# Reading the interface of a minibinder on a bacterial four-helix bundle

This site on a bacterial four-helix bundle protein mixes oily side chains with charged and polar ones. A binder, here a 72-residue miniprotein, has to cover the nonpolar surface without burying polar groups that have no partner. All structures and outcomes below come from computation, and none has been measured.

Target sequence: MIKSPIIKQSFDLEERTLKFAKQVFNLCGQVVQNIINKEIISQVVRSSGSVGANYREANDAVSKKDFTHRMKIARKEAKETHYWLQLLEETNPALKNKVKEVLQEALELKKILSAIVNKTH

Starting binder: MTDEEIEKILAELLKDFSWKNINKGFNIMQRVAEEHGINLFDLDEDDIEDFKKYFKEYLDEHGFNLDDDDDE

Computed backbone of the complex, before any changes:
């Protein structure tokens, strides 16, 4: 890793979840537009954006209960995003390698959010 | 290592951080892991013990607040 650009080595989860949503949006822009893909795109765009949105709401929480509640929602959205990406992979084999990269990030985000929820539970 | 096991390890590493500081705690974890070439999402038992040591050393050196802070 090049040491001069430090942003990737020390970015926070707000930035990481934003980057994740952008990766999903970019992937969806490459998908053939048919009835099945349109539905998957609609769902995964919503769910992927919701991960970061709920994470940011958690960072503004006024209590531990509010924080945990928002983190549980973010985790749910990460799990849902992972599922829609699996469907997108199945219906779009030409994009399989690109989808796998985003699938891995969705899984890592779910693990991070689960760890946070488990800690505050 | 299963996803559930990884999740528990990550949660334990954050156990001393207050809920207000979890974001900072995780950012530090990512930094320390990267500096030592450890993948937090593909840990083996040797990596776990090494990472715990490096993480504690980093926190001690930089004086981050580890106290459990219950804001009621």
């Amino acid at each position: 890793m090049i040491k001069s650009p430090i942003i990737k080595q020390s970015f926070d989860l707000e930035e990481r979840t934003l980057k994740f949503a952008k990766q999903v949006f970019n992937l969806c822009g490459q998908v053939v537009q048919n009835i099945i893909n349109k539905e998957i795109i609609s769902q995964v765009v919503r769910s992927s954006g919701s991960v970061g949105a709920n994470y940011r709401e958690a960072n503004d929480a006024v209590s531990k209960k509010d924080f945990t509640h928002r983190m549980k929602i973010a985790r749910k959205e990460a799990k849902e995003t992972h599922y829609w990406l699996q469907l997108l992979e199945e219906t779009n084999p030409a994009l399989k390698n690109k989808v796998k990269e985003v699938l891995q990030e969705a899984l890592e985000l779910k693990k991070i959010l689960s760890a946070i929820v488990n800690k505050t539970h | 290592m299963t996803d559930e096991e990884i999740e528990k390890i990550l949660a334990e590493l954050l156990k001393d951080f207050s809920w207000k500081n979890i974001n900072k705690g995780f950012n530090i974890m990512q930094r320390v892991a990267e500096e030592h070439g450890i993948n937090l999402f593909d840990l083996d038992e040797d990596d776990i013990e090494d990472f715990k040591k490096y993480f504690k050393e980093y926190l001690d050196e930089h004086g981050f607040n580890l106290d459990d802070d219950d804001d009621e």

Each candidate is made from, and compared with, the best design so far, called the parent sequence.

## The first two helices and their connecting loop

Binder Phe17, in the loop after helix 1, hydrogen-bonds through the backbone to target Lys119. What does F17N do?

It is expected to hurt badly, leaving no reliable bound pose, and is dropped. Asparagine has the same backbone atoms, so the hydrophobic side chain may be what holds the loop in shape.

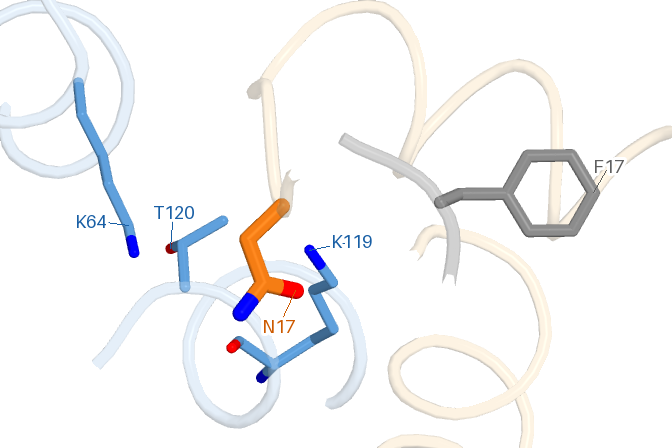
F17N overlaid on the parent's pose near target Lys64, Lys119 and Thr120, with the old side chain gray, the new one orange and target residues blue. Each close-up shows one of several predicted models, with close polar atoms joined by dashes; the text follows the consensus of the predictions, so the two can differ.

On helix 2, binder Asn23 rests against target Tyr55 and hydrogen-bonds to it. How does N23T compare?

It is a predicted gain and becomes the parent sequence. Thr23 stays against Tyr55, adds target Phe67 and moves its hydrogen bond to target Asn59. A compact side chain with both a methyl and a hydroxyl probably suits this partly aromatic, partly polar spot.

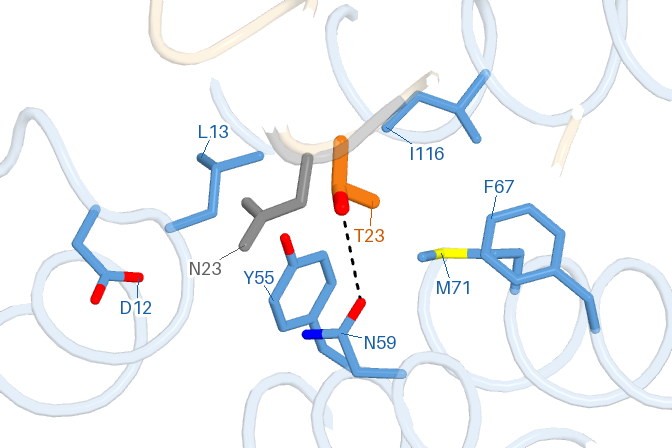
N23T among target Tyr55, Asn59 and Phe67.

Binder Glu7, on helix 1, forms a salt bridge with target Lys110 and lies against Lys111 and Ser114, while binder Tyr54, on helix 3, has no lasting target contact. What follows from E7V/Y54K?

This candidate scores above the parent and replaces it. Val7 gives up the salt bridge but adds target Ala115, and Lys54 stays off the interface. Nonpolar packing may be worth more here than an exposed charge pair, though neither mutation is tested alone.

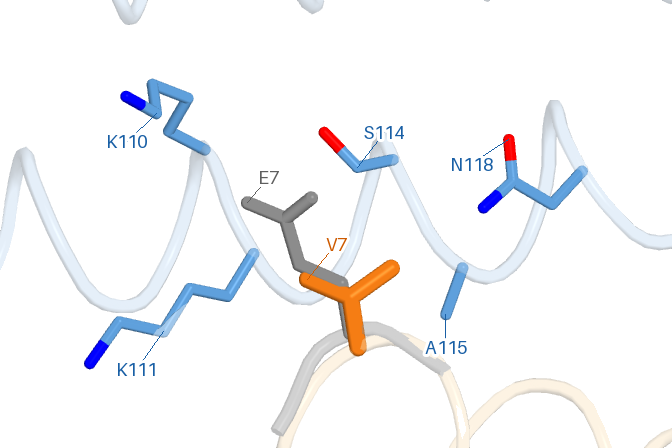
E7V beside target Lys110, Lys111, Ser114 and Ala115.

At the end of helix 1, binder Lys15 only grazes target Lys119. What is the effect of K15Y?

It is predicted to be deleterious and is not kept. Tyr15 gains a backbone hydrogen bond to Lys119, so the contacts do not explain the loss.

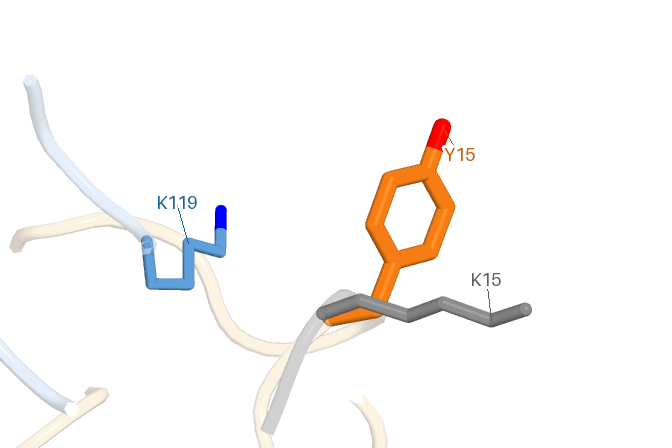
K15Y next to target Lys119.

Binder loop residue Asp16 brushes target Lys119, and Ile22, on helix 2, sits against target Phe67, Ile116, Lys119 and Thr120. How does D16W/I22W fare?

It scores far below the parent, which stays. Trp16 finds no steady partner, Trp22 loses Ile116, and binder Phe17 loses its hydrogen bond. An indole at 22 may be too bulky and displace the loop, but Trp16 could also be responsible.

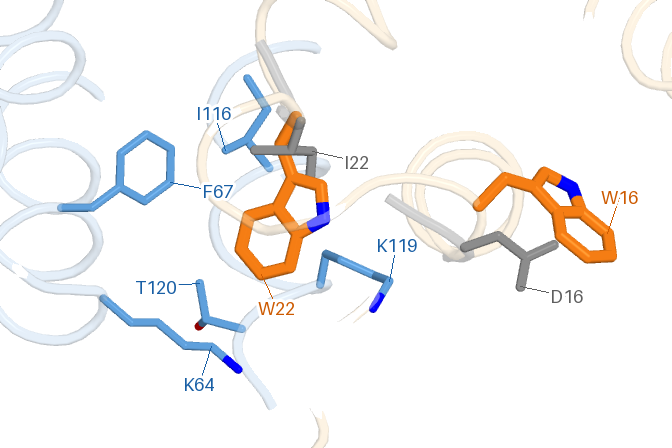
D16W/I22W near target Phe67, Ile116, Lys119 and Thr120.

Binder Ile22 has those same neighbors, and farther along helix 2, Glu34 touches target Phe11. What about I22V/E34S?

The pair is expected to help and is carried forward. Val22 keeps all its neighbors but Thr120, Ser34 still meets Phe11, and binder Lys15 gains a backbone hydrogen bond to target Lys119. Smaller side chains may let the helix settle more comfortably, though the credit cannot be divided.

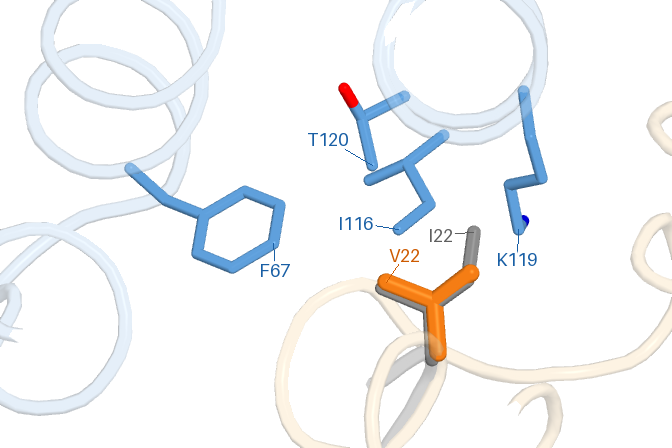
I22V with target Phe67, Ile116, Lys119 and Thr120.

## The surfaces around target Lys119, Arg16 and Tyr55

Binder Val7 covers target Lys111, Ser114 and Ala115, Leu14 on helix 1 skims target Ile116 and Lys119, and Phe17 makes its backbone bond to Lys119. What happens with V7A/L14Y/F17D?

The result is a large predicted loss, with no dependable pose, and the parent stands. A polar residue at 17 echoes F17N and could be enough to explain it, although the other mutations may contribute.

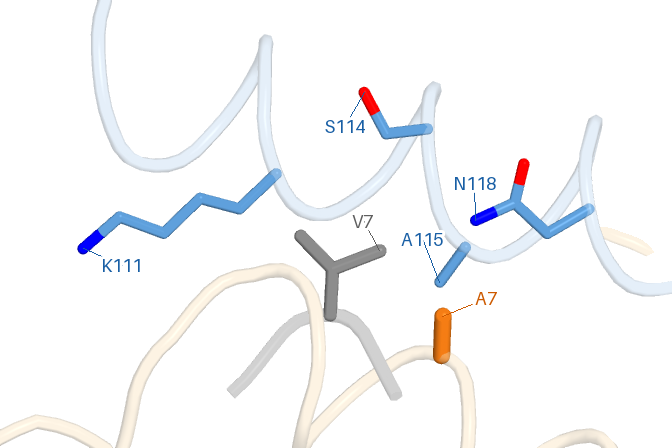
V7A overlaid on the parent's pose near target Lys111, Ser114 and Ala115.

Binder Gln30, on helix 2, lies on target Phe11 and hydrogen-bonds to its backbone and to target Arg16. The binder's terminal Glu72 hardly reaches target Lys64. Where does Q30K/E72R land?

It is expected to be a much weaker binder and is set aside. Lys30 loses those hydrogen bonds and puts a positive charge beside Arg16, while Arg72 makes no steady contact. Binder Thr23 and Asn27 also lose hydrogen bonds, so repulsion may be shifting helix 2.

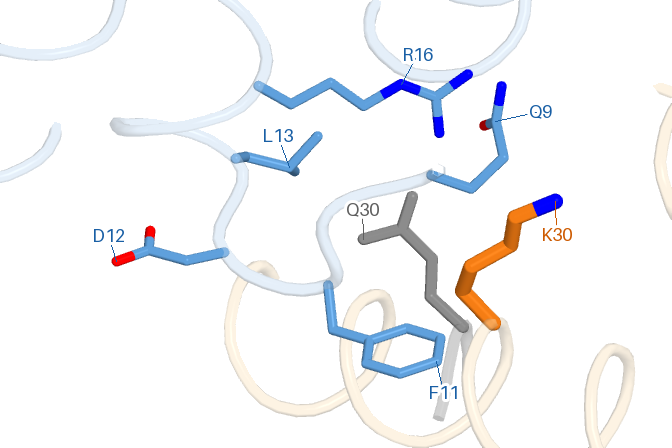
Q30K beside target Phe11 and Arg16.

Binder Leu14 lightly touches target Ile116 and Lys119, and Lys15 bonds to Lys119 through the backbone. What comes of L14K/K15E?

It is expected to hurt severely and is discarded. No bound arrangement is modelled with confidence. Leu14 may support the binder's own core, where a charge would be costly, but the mutations are not separated.

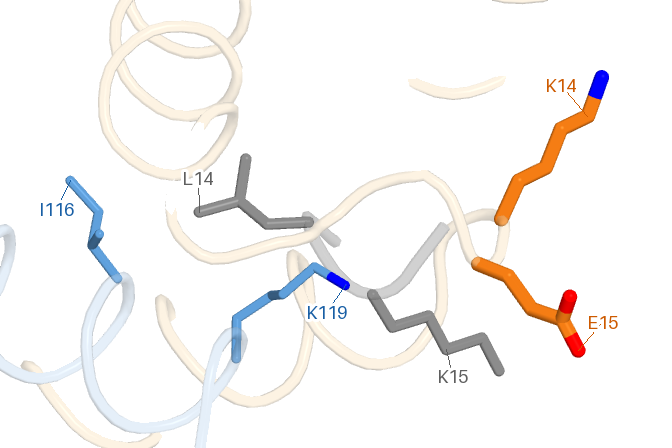
L14K/K15E overlaid on the parent's pose near target Ile116 and Lys119.

Binder Thr23 contacts target Tyr55 and Phe67 and hydrogen-bonds to Asn59, while binder loop residue Phe41 covers target Glu108, Lys111 and Ile112. How does T23L/F41Q rank?

It scores well below the parent and is left behind. Leu23 reaches target Ile116 but cannot hydrogen-bond to Asn59. Gln41 gains a backbone bond to Lys111 but leaves Ile112. Trading a polar partner at one site and nonpolar cover at the other could both be costly.

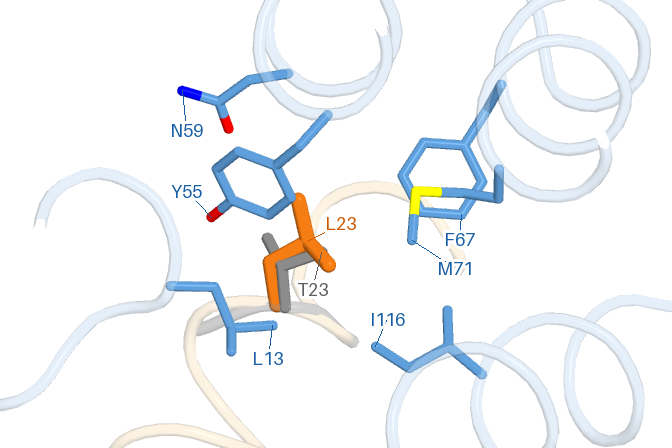
T23L among target Tyr55, Asn59, Phe67 and Ile116.

Binder Leu14 and loop residue Ser18 both brush target Lys119, and Leu14 also grazes Ile116. What does L14A/S18L bring?

It is predicted to be strongly deleterious, with no trustworthy pose, so the parent remains. Such light contacts do not account for this. Alanine may leave a cavity in the binder, or leucine may disturb the turn into helix 2.

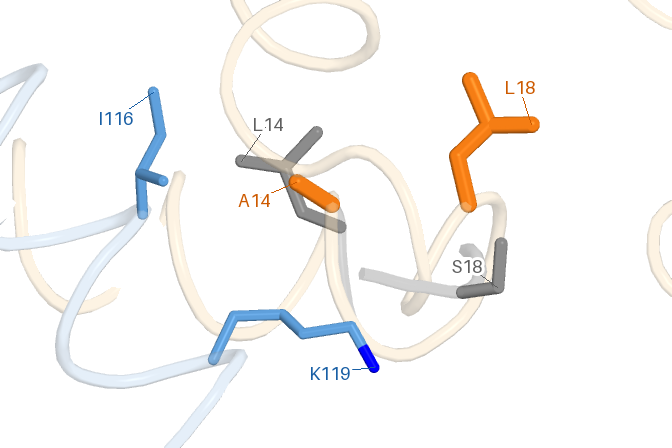
L14A/S18L overlaid on the parent's pose beside target Ile116 and Lys119.

## The patches at target Ala115, Leu13 and Ile112

Binder Ala11, on helix 1, meets target Ala115, and Phe26, on helix 2, bridges target Leu13 and Ile112. Binder loop residue Phe64 has no stable target contact. What is the outcome of A11V/F26M/F64I?

This candidate is expected to be a stronger binder and is the new parent sequence. Val11 and Met26 keep the same partners, and Ile64 stays away. Binder Lys15 loses its hydrogen bond, and Val22 loses target Ile116. Flexible methionine may fit more snugly, but the contacts offer no clear explanation and no mutation is isolated.

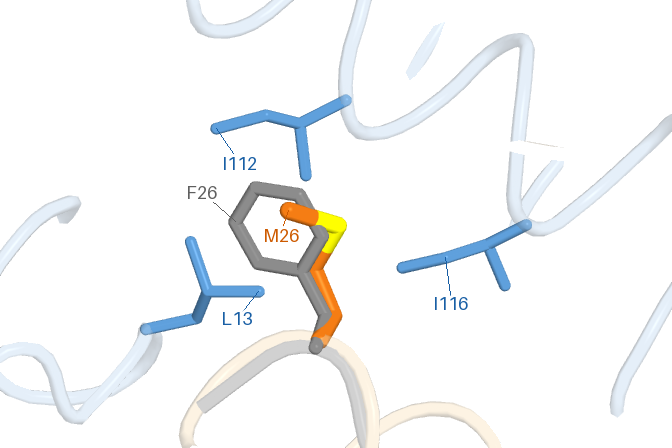
F26M with target Leu13, Ile112 and Ile116.

On helix 1, binder Asp3 forms a salt bridge with target Lys111, and Leu14 now skims target Ala115 and Lys119. How does D3E/L14F do?

It is a large predicted loss and is not adopted. Glu3 shifts the salt bridge to target Lys110, and Phe14 presses against Ala115, Ile116 and Lys119. The added contacts leave the loss unexplained, though a ring at 14 might strain the binder's own packing.

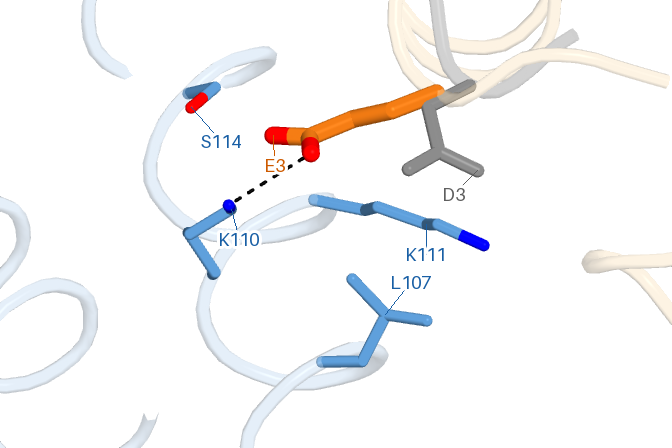
D3E near target Lys110 and Lys111.

Binder Asn27, on helix 2, touches target Asp12 and hydrogen-bonds to the Leu13 backbone. Binder Gln30 hydrogen-bonds to target Arg16, and Phe41 covers target Glu108, Lys111 and Ile112. What results from N27G/Q30E/F41Y?

It scores far below the parent and is dropped. Glu30 makes a salt bridge with Arg16 and Tyr41 keeps its neighbors, but Gly27 loses its hydrogen bond and nearly all contact. Glycine also destabilizes helices, making it a plausible but unproven cause.

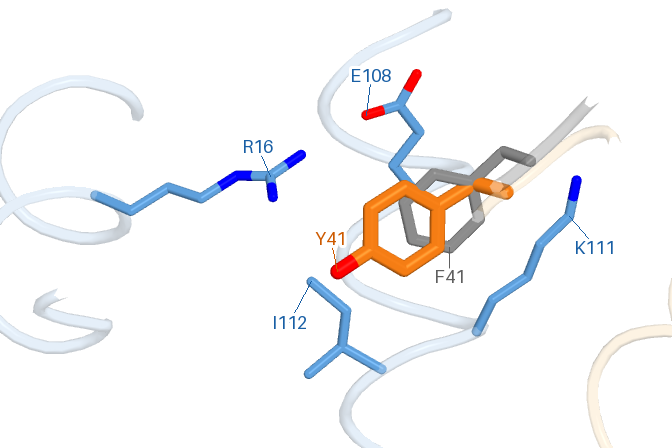
F41Y against target Glu108, Lys111 and Ile112.

## The ends of the binding face

Binder Val11 rests on target Ala115, Phe17 bonds to target Lys119, and Trp19, at the start of helix 2, lies over target Ser63, Lys64 and Phe67. What does V11N/F17I/W19H do?

It is predicted to be roughly neutral, and the parent is retained. Asn11 hydrogen-bonds to target Asn118 and the Ala115 backbone, His19 trades Ser63 for Thr120, and Ile17 preserves the backbone bond. Position 17 seems to need hydrophobic character more than a ring, although opposing effects could cancel here.

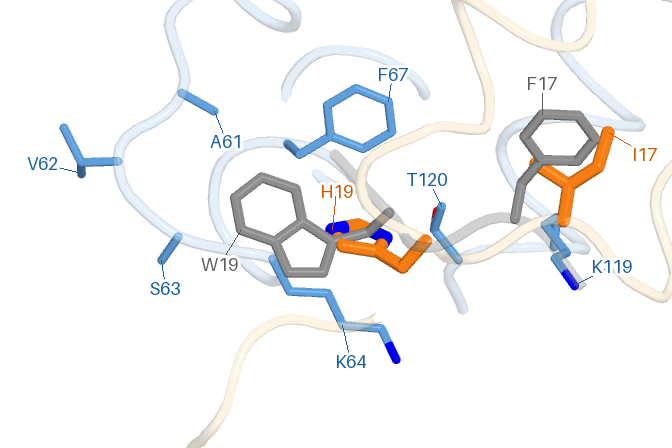
F17I/W19H near target Lys64, Phe67, Lys119 and Thr120.

Binder Leu10, on helix 1, contacts target Ala115, and Phe41 spans target Glu108, Lys111 and Ile112. How does L10V/F41L compare?

It is expected to hurt and is not carried forward. Both residues keep their partners, and Leu41 adds a backbone bond to Lys111. The contacts give no clear reason, though the smaller side chains may fill their spaces less well.

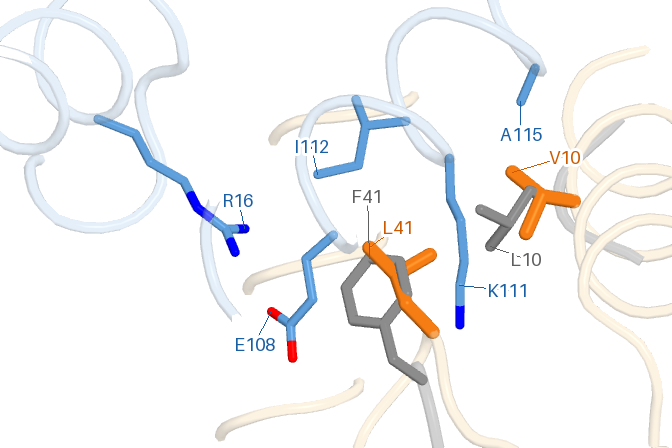
L10V/F41L beside target Glu108, Lys111, Ile112 and Ala115.

Binder Thr23 hydrogen-bonds to target Asn59 beside Tyr55 and Phe67, and Asn27 hydrogen-bonds to the target Leu13 backbone. What follows from T23E/N27L?

This candidate is expected to be a far weaker binder, and the parent holds. Glu23 bonds to Tyr55 but gives up Asn59 and Phe67. Leu27 touches target Phe11 without a hydrogen bond, and binder Met26 loses Leu13. Losing these polar anchors probably loosens helix 2.

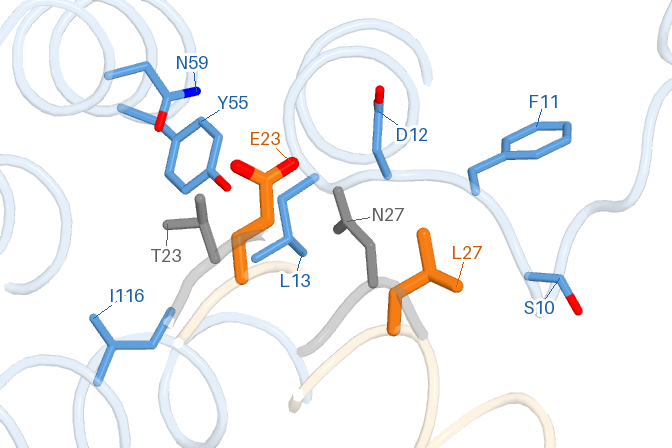
T23E/N27L among target Phe11, Leu13, Tyr55 and Asn59.

## What the target wants from a binder

The best design carries E7V/A11V/I22V/N23T/F26M/E34S/Y54K/F64I. It scores far above the start, and its interface is predicted with confidence.

Its sequence: MTDEEIVKILVELLKDFSWKNVTKGMNIMQRVASEHGINLFDLDEDDIEDFKKKFKEYLDEHGINLDDDDDE

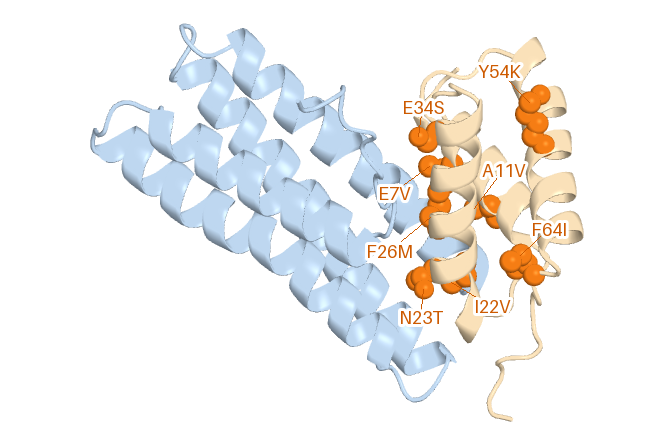
The final complex, with the target pale blue, the binder pale orange and side chains that differ from the start as orange spheres.

The predictions favor modest nonpolar side chains at binder positions 7, 10 and 11 around target Ala115, with Asp3 paired to target Lys111. On helix 2, they favor valine at 22 against target Phe67, with Trp19 nearby, and methionine at 26 across target Leu13 and Ile112. Binder Phe41 covers Ile112 from the loop.

The favored polar anchors are uncharged: binder Thr23 for target Asn59, Asn27 for the target Leu13 backbone, and Gln30 for target Arg16. Of the favorable mutations, only N23T is tested alone, so the other preferences are less certain.

The predictions also favor keeping binder Leu14 and a hydrophobic residue at 17, perhaps to support the binder's shape. They argue against tyrosine at 15 and, more tentatively, against bulk at 22, leucine or glutamate at 23, charge at 30 and replacing Phe41. Extra contacts or a new salt bridge are not enough to guarantee a predicted gain.